# Nanobody edits against a Bacillaceae transglycosylase

Target, a transglycosylase from Bacillaceae: MDASKLNCICDQCSKPIKVKKTKKNLYTDGDKGKVYVHYFVCPNCLAKYPFHAESDEINVLVKEQQRLRKEIPKVVMDDVLEEERTTKIHAEMNENKKKIKKLQQEYKVLFKLDNS

Starting nanobody, numbered sequentially along the chain: EVQLVESGGGLVQPGGSLRLSCAASGRTDDINVMAWFRQAPGQEREFVAGIFLLSRYTLYADSVRGRFTNSRDNSKNTLYLQMNSLRAEDTAVYYCAASSDAAALRYPRRDGFDYWGQGTLVTVSS

This is the structural model for those sequences.
Amino acid sequence: MDASKLNCICDQCSKPIKVKKTKKNLYTDGDKGKVYVHYFVCPNCLAKYPFHAESDEINVLVKEQQRLRKEIPKVVMDDVLEEERTTKIHAEMNENKKKIKKLQQEYKVLFKLDNS
Amino acid sequence: EVQLVESGGGLVQPGGSLRLSCAASGRTDDINVMAWFRQAPGQEREFVAGIFLLSRYTLYADSVRGRFTNSRDNSKNTLYLQMNSLRAEDTAVYYCAASSDAAALRYPRRDGFDYWGQGTLVTVSS
């Protein structure tokens, strides 16, 4: 991620922040894997600003989405009787996309990632 | 539509424990968060605890952190609030709430939740 896209005005001290580097902390390592919270620090007052959640659960879903996407050309190449299988693959991909989106929204709220 | 039914309220002594239940039924696939609110006489309804249904992470009001625990039974669509070390100021009607929008837990307020139960009274008194 381009750190300059994080540049902002500090909520605590009202001074501009030029983000040069970011840090991450492990939030949890549980049954759904690891969640890291990425943040930067105001150089003037040392306030921490989380901006991204890195999640093993999301990474697994993204890999499954890629696998399903590669399956479609193999099924579609034969125009006989494969329409039902293609429909099932698209339904699974849609459900997977919804789950990723919901998890991203939960993390955004939980870690206050859109406070800038 | 989603229906929420609270149970488990009652009278308990200070320092005691009580477990509230909220059973959700109907189109529960559409909800993303559930929460407990409470309202004491003459007070506005206030947030107590919330849970994200997919990730299962929980949030607590500062006044109850460490004493109350939210949990969920996936098989029964039921949200629980375990209340320990109860104090007189915990006396209130407790409401279960649900929303289809995870943002409802950002700054939890009554108007951010779409579905409400009828409430269950908890009285903490000597």
């Amino acid at each position: 991620m381009d750190a300059s896209k994080l540049n902002c005005i500090c909520d605590q001290c009202s001074k501009p922040i030029k983000v040069k580097k970011t840090k991450k902390n492990l939030y949890t390592d549980g049954d759904k894997g690891k969640v890291y919270v990425h943040y930067f620090v105001c150089p003037n007052c040392l306030a921490k600003y989380p901006f991204h959640a890195e999640s093993d659960e999301i990474n697994v879903l993204v890999k499954e989405q890629q696998r399903l996407r590669k399956e479609i050309p193999k099924v579609v190449m034969d125009d006989v009787l494969e329409e039902e299988r293609t429909t099932k693959i698209h339904a699974e991909m849609n459900e997977n996309k919804k789950k990723i989106k919901k998890l991203q929204q939960e993390y955004k709220v939980l870690f206050k990632l859109d406070n800038s | 539509e989603v229906q929420l039914v609270e149970s488990g309220g009652g009278l308990v002594q200070p320092g005691g424990s009580l477990r509230l239940s909220c059973a959700a039924s109907g189109r529960t696939d559409d909800i993303n968060v559930m929460a407990w609110f409470r309202q004491a006489p003459g007070q506005e309804r206030e947030f107590v605890a919330g849970i994200f249904l997919l990730s299962r992470y929980t949030l607590y009001a500062d006044s109850v952190r460490g004493r109350f625990t939210n949990s969920r039974d996936n098989s029964k669509n039921t949200l629980y609030l375990q209340m320990n070390s109860l104090r007189a100021e915990d006396t209130a009607v407790y409401y279960c709430a649900a929303s289809s929008d995870a943002a409802a837990l950002r700054y939890p307020r009554r108007d951010g939740f779409d579905y409400w139960g009828q409430g269950t009274l908890v009285t903490v008194s000597s």

All structures and changes in binding described here are computational predictions, not measurements.

## A103L/L105I

The A103L/L105I mutant underperforms the starting sequence in silico. Binder A103 and L105, both in CDR3, only graze target V109 beforehand, and the mutant cannot be placed reliably on the target. Such marginal contacts do not explain the loss.

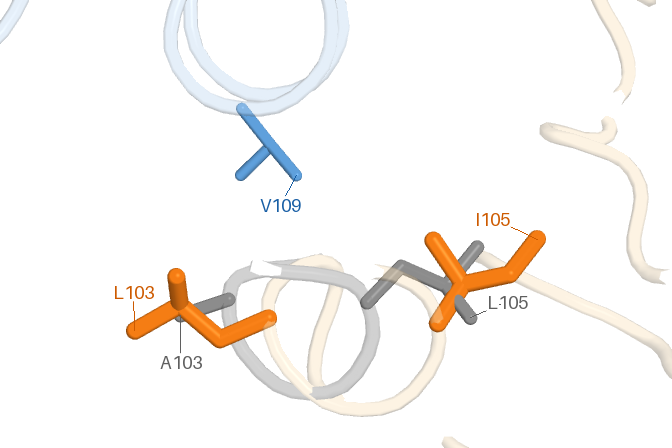
A103L/L105I near target V109, with old side chains in gray, new ones in orange and target residues in blue. Here and below, any dashes link polar atoms that lie close in one sampled model; the text goes by what most predictions agree on, which may be fewer bonds.

## F52L/Y57F

F52L/Y57F is predicted to be strongly deleterious. In the binder's CDR2, F52 rests against target helix residues E106, V109 and L110, while Y57 meets target Y27, T28, Y107 and L110. The mutant, which has no dependable binding mode, gives up a ring at one position and a hydroxyl at the other. Either could be responsible.

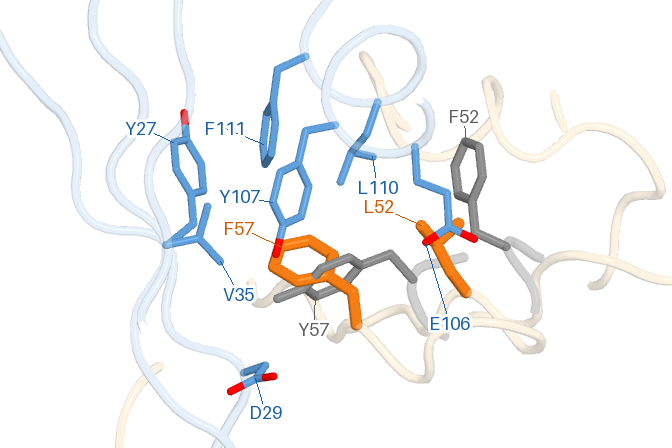
F52L/Y57F with target Y27, E106, Y107 and L110.

## R106I

On its own, R106I underperforms the parent sequence in silico. Binder R106, in CDR3, forms a salt bridge with target D114, hydrogen-bonds to the backbone of target K108 and lies against target V109. Isoleucine can provide neither polar interaction, which may be why the mutant's placement is uncertain.

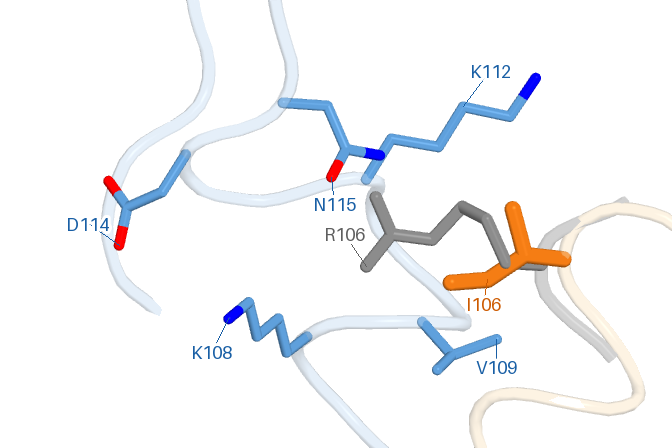
R106I with target K108, V109 and D114.

## F52Y/A102Y

The model rates F52Y/A102Y as highly deleterious. Binder F52 and the CDR3 residue A102 both touch target E106 in the parent sequence, and no convincing complex emerges with tyrosine in their place. Crowding or a buried hydroxyl could be the cause, but the two edits cannot be separated.

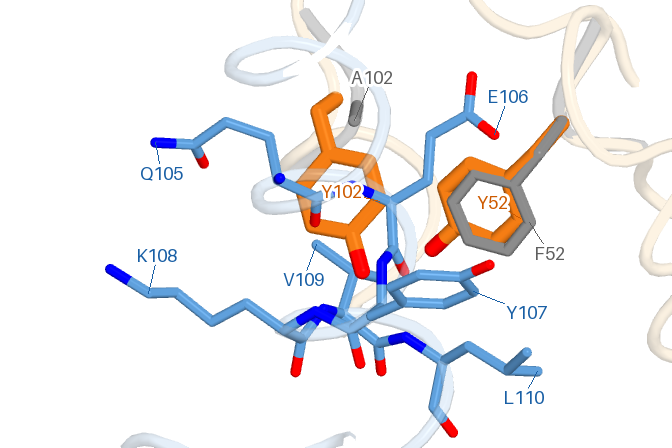
F52Y/A102Y overlaid on the parent pose, near target E106, V109 and L110.

## L54V

L54V outperforms the parent sequence in silico. At this CDR2 position, valine keeps leucine's contacts with target K99, K102 and L103 and the backbone hydrogen bond to target E106, and it now packs against E106 too. Elsewhere, binder N32 gains contact with target K102, while binder R56 approaches the like-charged target K32. The loop may sit more snugly on the helix. L54V is carried forward into the parent sequence.

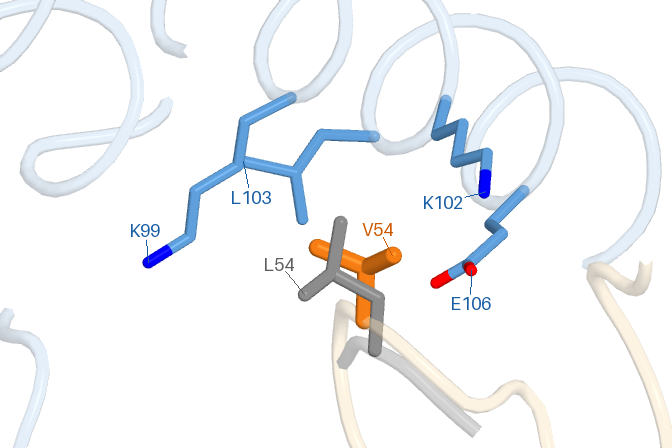
L54V against target K99, K102, L103 and E106.

## F52L/L105F

F52L/L105F underperforms by a wide margin in silico, leaving no trustworthy model of the complex. Binder L105 only brushes target V109, whereas binder F52 covers target E106, V109 and L110. Both mutants containing F52L fare very poorly, which suggests that the ring matters, although neither isolates that edit.

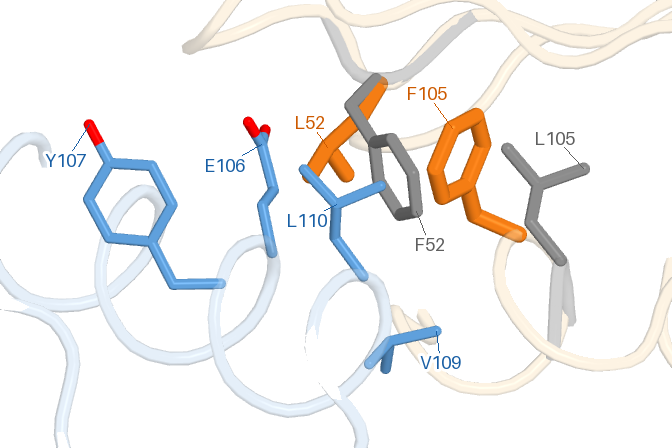
F52L/L105F overlaid on the parent pose, near target E106, V109 and L110.

## S55N

The single edit S55N is predicted to be strongly deleterious. Binder S55, in CDR2, hydrogen-bonds to target E106 through both backbone and side chain. The mutant docks differently, with N55 against target P50 and hydrogen-bonded to the backbone of target F111. Asparagine is polar too, so the site probably depends on the short reach and geometry of the serine hydroxyl.

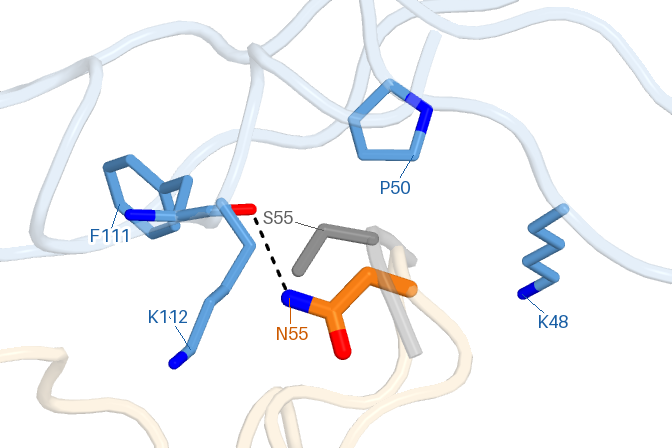
S55N near target P50 and F111, with the parent binder overlaid on the mutant pose.

## D29N/F52I

D29N/F52I is deleterious in the prediction. The nanobody adopts another pose, in which CDR1 position 29 loses its backbone hydrogen bond to target K102 and finds no stable partner. Binder I52 touches target L110 and F111, leaving E106 and V109. A branched aliphatic side chain may be a poor substitute for the flat ring, though D29N could also contribute.

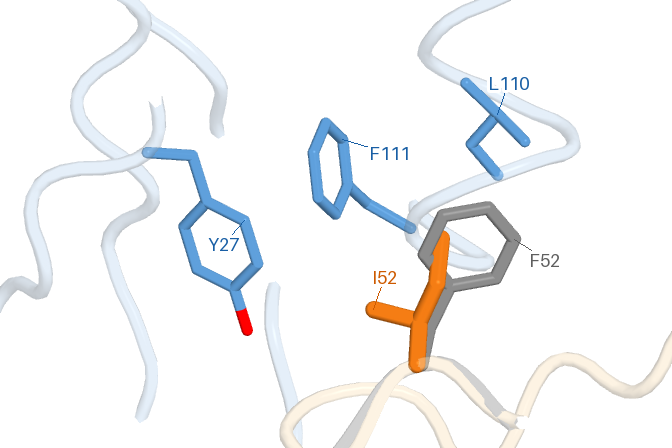
F52I near target Y27, L110 and F111, with the parent binder overlaid on the mutant pose.

## S55G/Y57D

In silico, S55G/Y57D greatly underperforms the parent sequence, and its position on the target is unresolved. Glycine removes the hydroxyl that bonds to target E106. Aspartate brings a charge to the largely hydrophobic patch around target Y27, Y107 and L110. Both changes are plausibly costly.

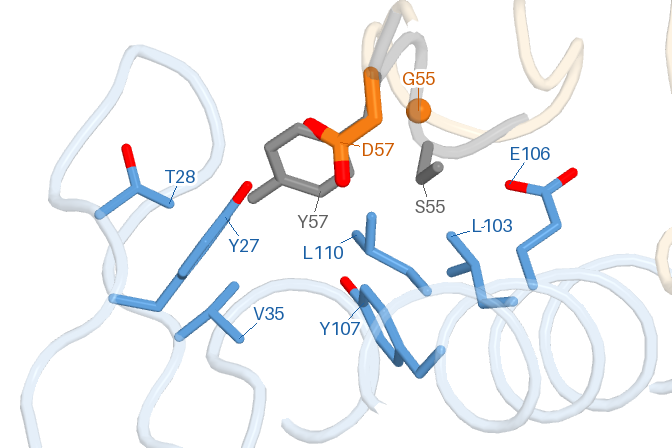
S55G/Y57D overlaid on the parent pose, near target Y27, E106, Y107 and L110.

## I31V/V54T

I31V/V54T is predicted to be neutral. Binder position 31, in CDR1, skims target K102 with either side chain. T54, similar in shape to valine, keeps the contacts with target K99, K102 and L103 and the backbone bond to E106, and it trades packing against E106 for a further hydrogen bond. Any benefit may be offset as binder N32 loses packing with target K102 and E106, and binder A102 with target Q105. The parent sequence is unchanged.

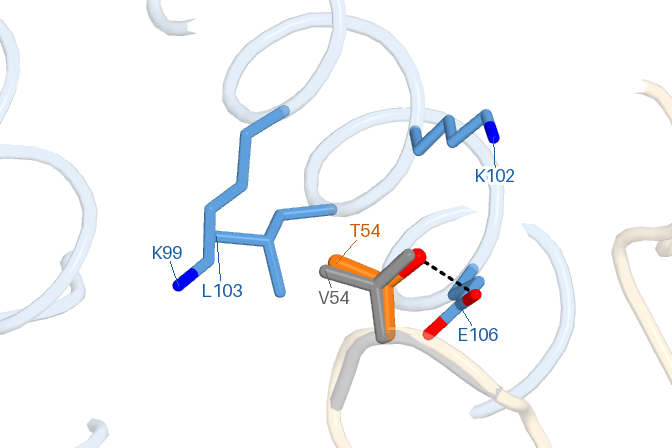
V54T with target K99, K102, L103 and E106.

## V54Y/R106K

V54Y/R106K performs about as well as the parent sequence in silico. Binder Y54 reaches the same target residues as valine, so there appears to be room for a ring. Binder K106 stays against target V109 but lacks the salt bridge to D114.

In CDR1, binder D29 swaps its backbone bond to target K102 for a salt bridge with target K98, and binder D30 and N32 gain hydrogen bonds to K102. These gains and losses may cancel. Neither edit is kept.

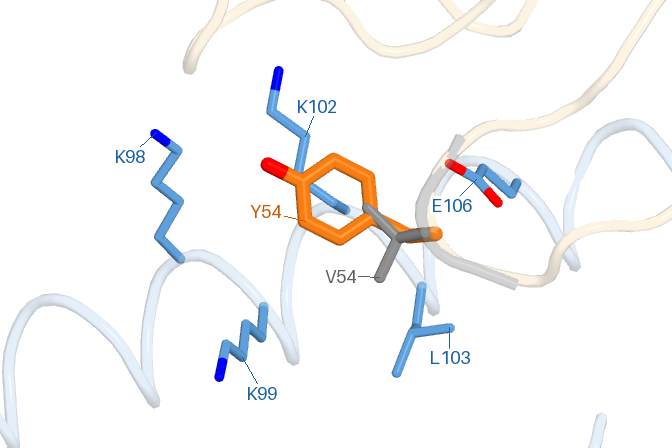
V54Y with target K98, K99, K102, L103 and E106.

## F52R

A strongly deleterious effect is predicted for F52R, and no reliable pose is found. The edit replaces the binder ring that lies over target E106, V109 and L110 with a flexible, charged chain. Although E106 offers an opposite charge, the valine and leucine beside it seem to need a nonpolar partner.

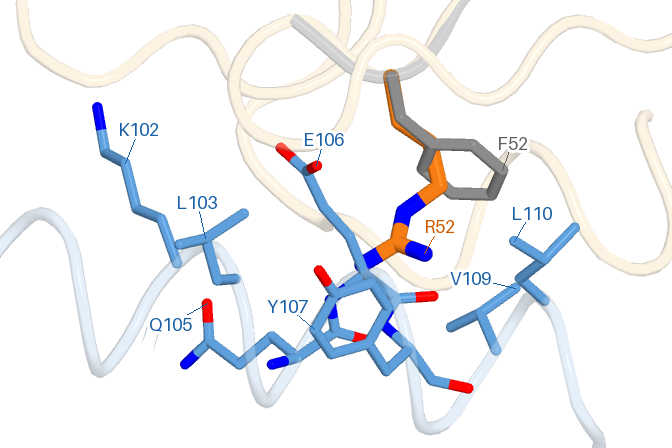
F52R overlaid on the parent pose, near target E106, V109 and L110.

## S55Y

S55Y underperforms the parent sequence in silico. The serine's hydrogen bonds to target E106 disappear, and the pose shifts so that Y55 meets target P50. Binder V54 loses contact with target K99, and binder Y57 with target Y27. As with asparagine, a larger side chain here appears to unseat CDR2.

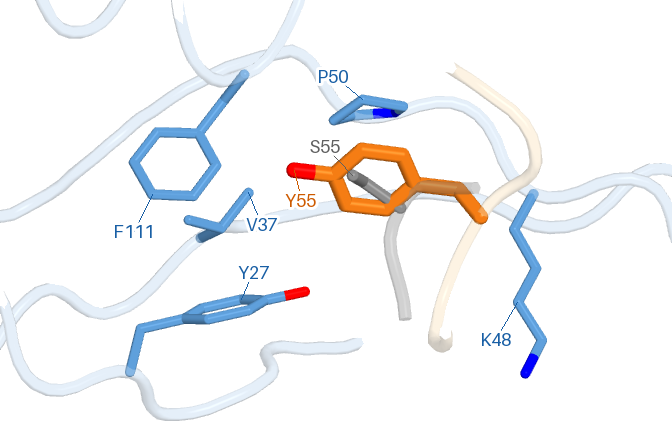
S55Y near target Y27, P50 and F111, with the parent binder overlaid on the mutant pose.

## I31E/V54R

I31E/V54R is predicted to be severely deleterious, and the model cannot settle on a complex. In the parent sequence, binder V54 lies against target K99 and K102, so an arginine there may be repelled. Binder I31 makes only glancing contact with K102, but a cost from the glutamate cannot be excluded.

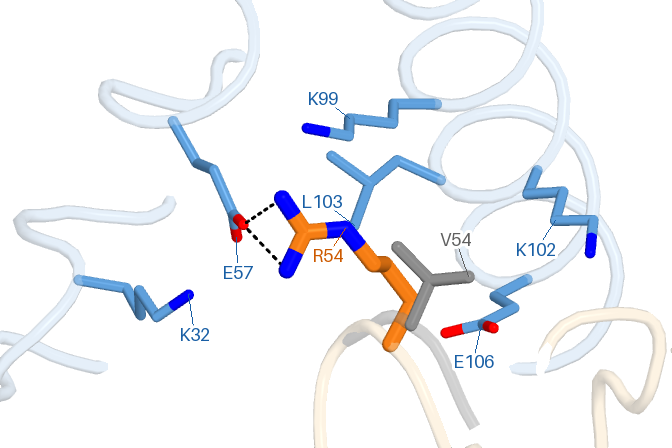
V54R with target K99, K102, L103 and E106.

## N32Q/Y57I

N32Q/Y57I is predicted to be beneficial. In CDR1, the longer Q32 retains asparagine's contacts with target K102 and E106 and adds a hydrogen bond to the K102 backbone. Binder I57 gives up target T28 but still covers target Y27, Y107 and L110, suggesting that this patch does not require an aromatic partner.

Binder S55 also gains contact with target Y107, and the binder's own Y107 with target K112, while binder A102 loses target Q105. Either edit may account for the improvement, and both join the parent sequence.

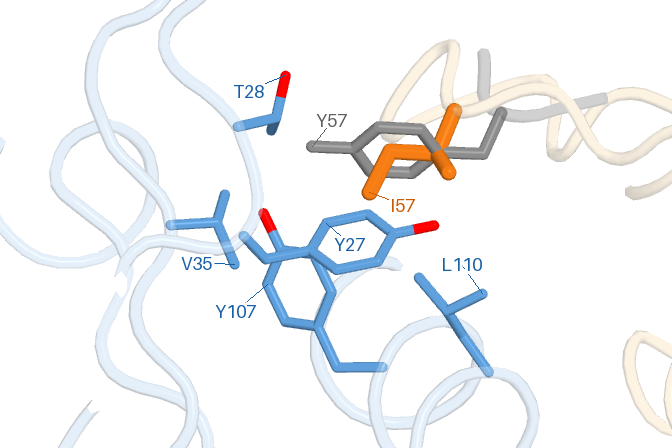
Y57I with target Y27, T28, Y107 and L110.

## A102F/A103E

The A102F/A103E mutant outperforms the parent sequence in silico. Where binder A102 touches only target E106, F102 spreads across target K102, Q105 and E106. Binder E103 ends up near the like-charged target D114, and binder Q32 loses its contacts with K102 and its hydrogen bond to E106. Packing of the ring along these long target side chains may outweigh the drawbacks, though neither edit is tested alone. Both are carried forward.

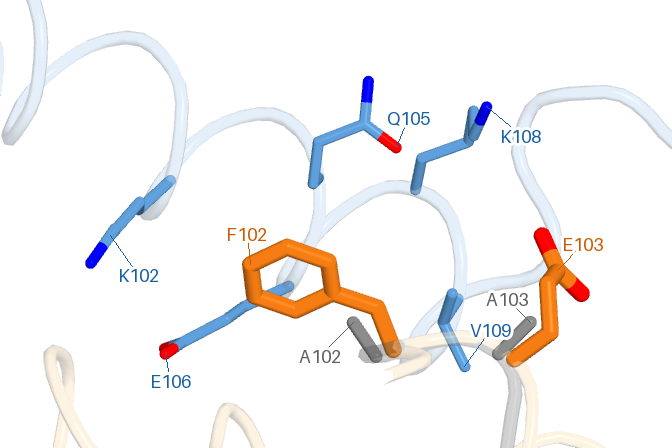
A102F/A103E with target K102, Q105, E106 and V109.

## L59H/F102T

L59H/F102T underperforms in silico and is not kept. Binder H59, in CDR2, touches target L110 as leucine does. Binder T102 retains target Q105 and E106 and adds V109, but no longer reaches K102. Each edit makes a hydrophobic contact residue more polar, so poorer packing at either site could explain the result.

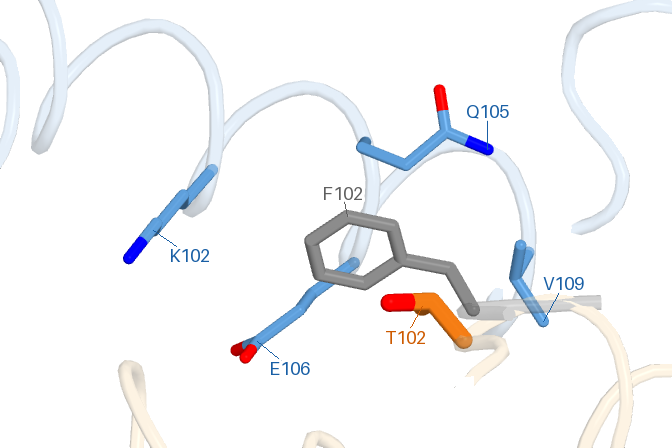
F102T with target K102, Q105, E106 and V109.

## N32Q/L54V/Y57I/A102F/A103E

The best design overall combines N32Q/L54V/Y57I/A102F/A103E. It far outperforms the starting nanobody in silico, and its interface is predicted with confidence.

Final sequence: EVQLVESGGGLVQPGGSLRLSCAASGRTDDIQVMAWFRQAPGQEREFVAGIFLVSRITLYADSVRGRFTNSRDNSKNTLYLQMNSLRAEDTAVYYCAASSDFEALRYPRRDGFDYWGQGTLVTVSS

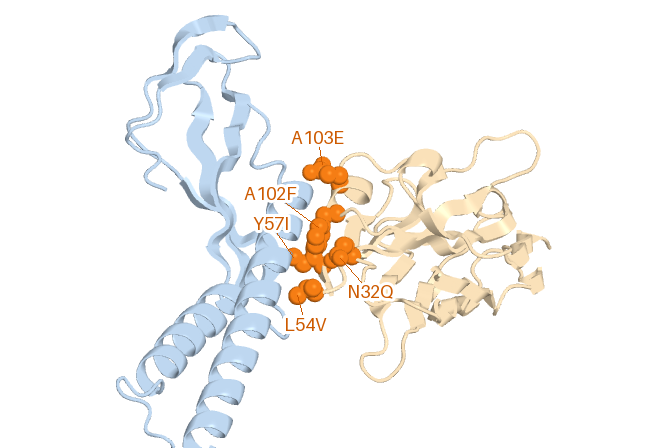
The whole final complex, with the target in pale blue, the binder in pale orange and side chains that differ from the start as orange spheres.

The predictions favor a binder whose CDR2 holds the target helix between K99 and L110, centered on E106. They prefer phenylalanine at binder position 52, over target V109 and L110, and serine at 55, hydrogen-bonded to E106. Every mutant that alters either one underperforms. Valine is favored over leucine at 54, where threonine and tyrosine also appear tolerated in double mutants. Hydrophobic side chains suit binder position 57, facing target Y27, Y107 and L110, and position 59, facing L110.

In CDR3, the model favors phenylalanine at 102 alongside E103, just as it favors the CDR1 residue Q32 alongside I57, without resolving either pair. Arginine at binder position 106 reaches target D114 and, in the final design, N115. Lysine appears tolerated there in combination with V54Y, even without the salt bridge.

The predictions argue against a charge at binder position 52, a larger side chain at 55 and isoleucine at 106. Less directly, through double mutants, they also discourage arginine at 54 beside the target's lysines, aspartate at 57, and polar replacements at 59 and 102.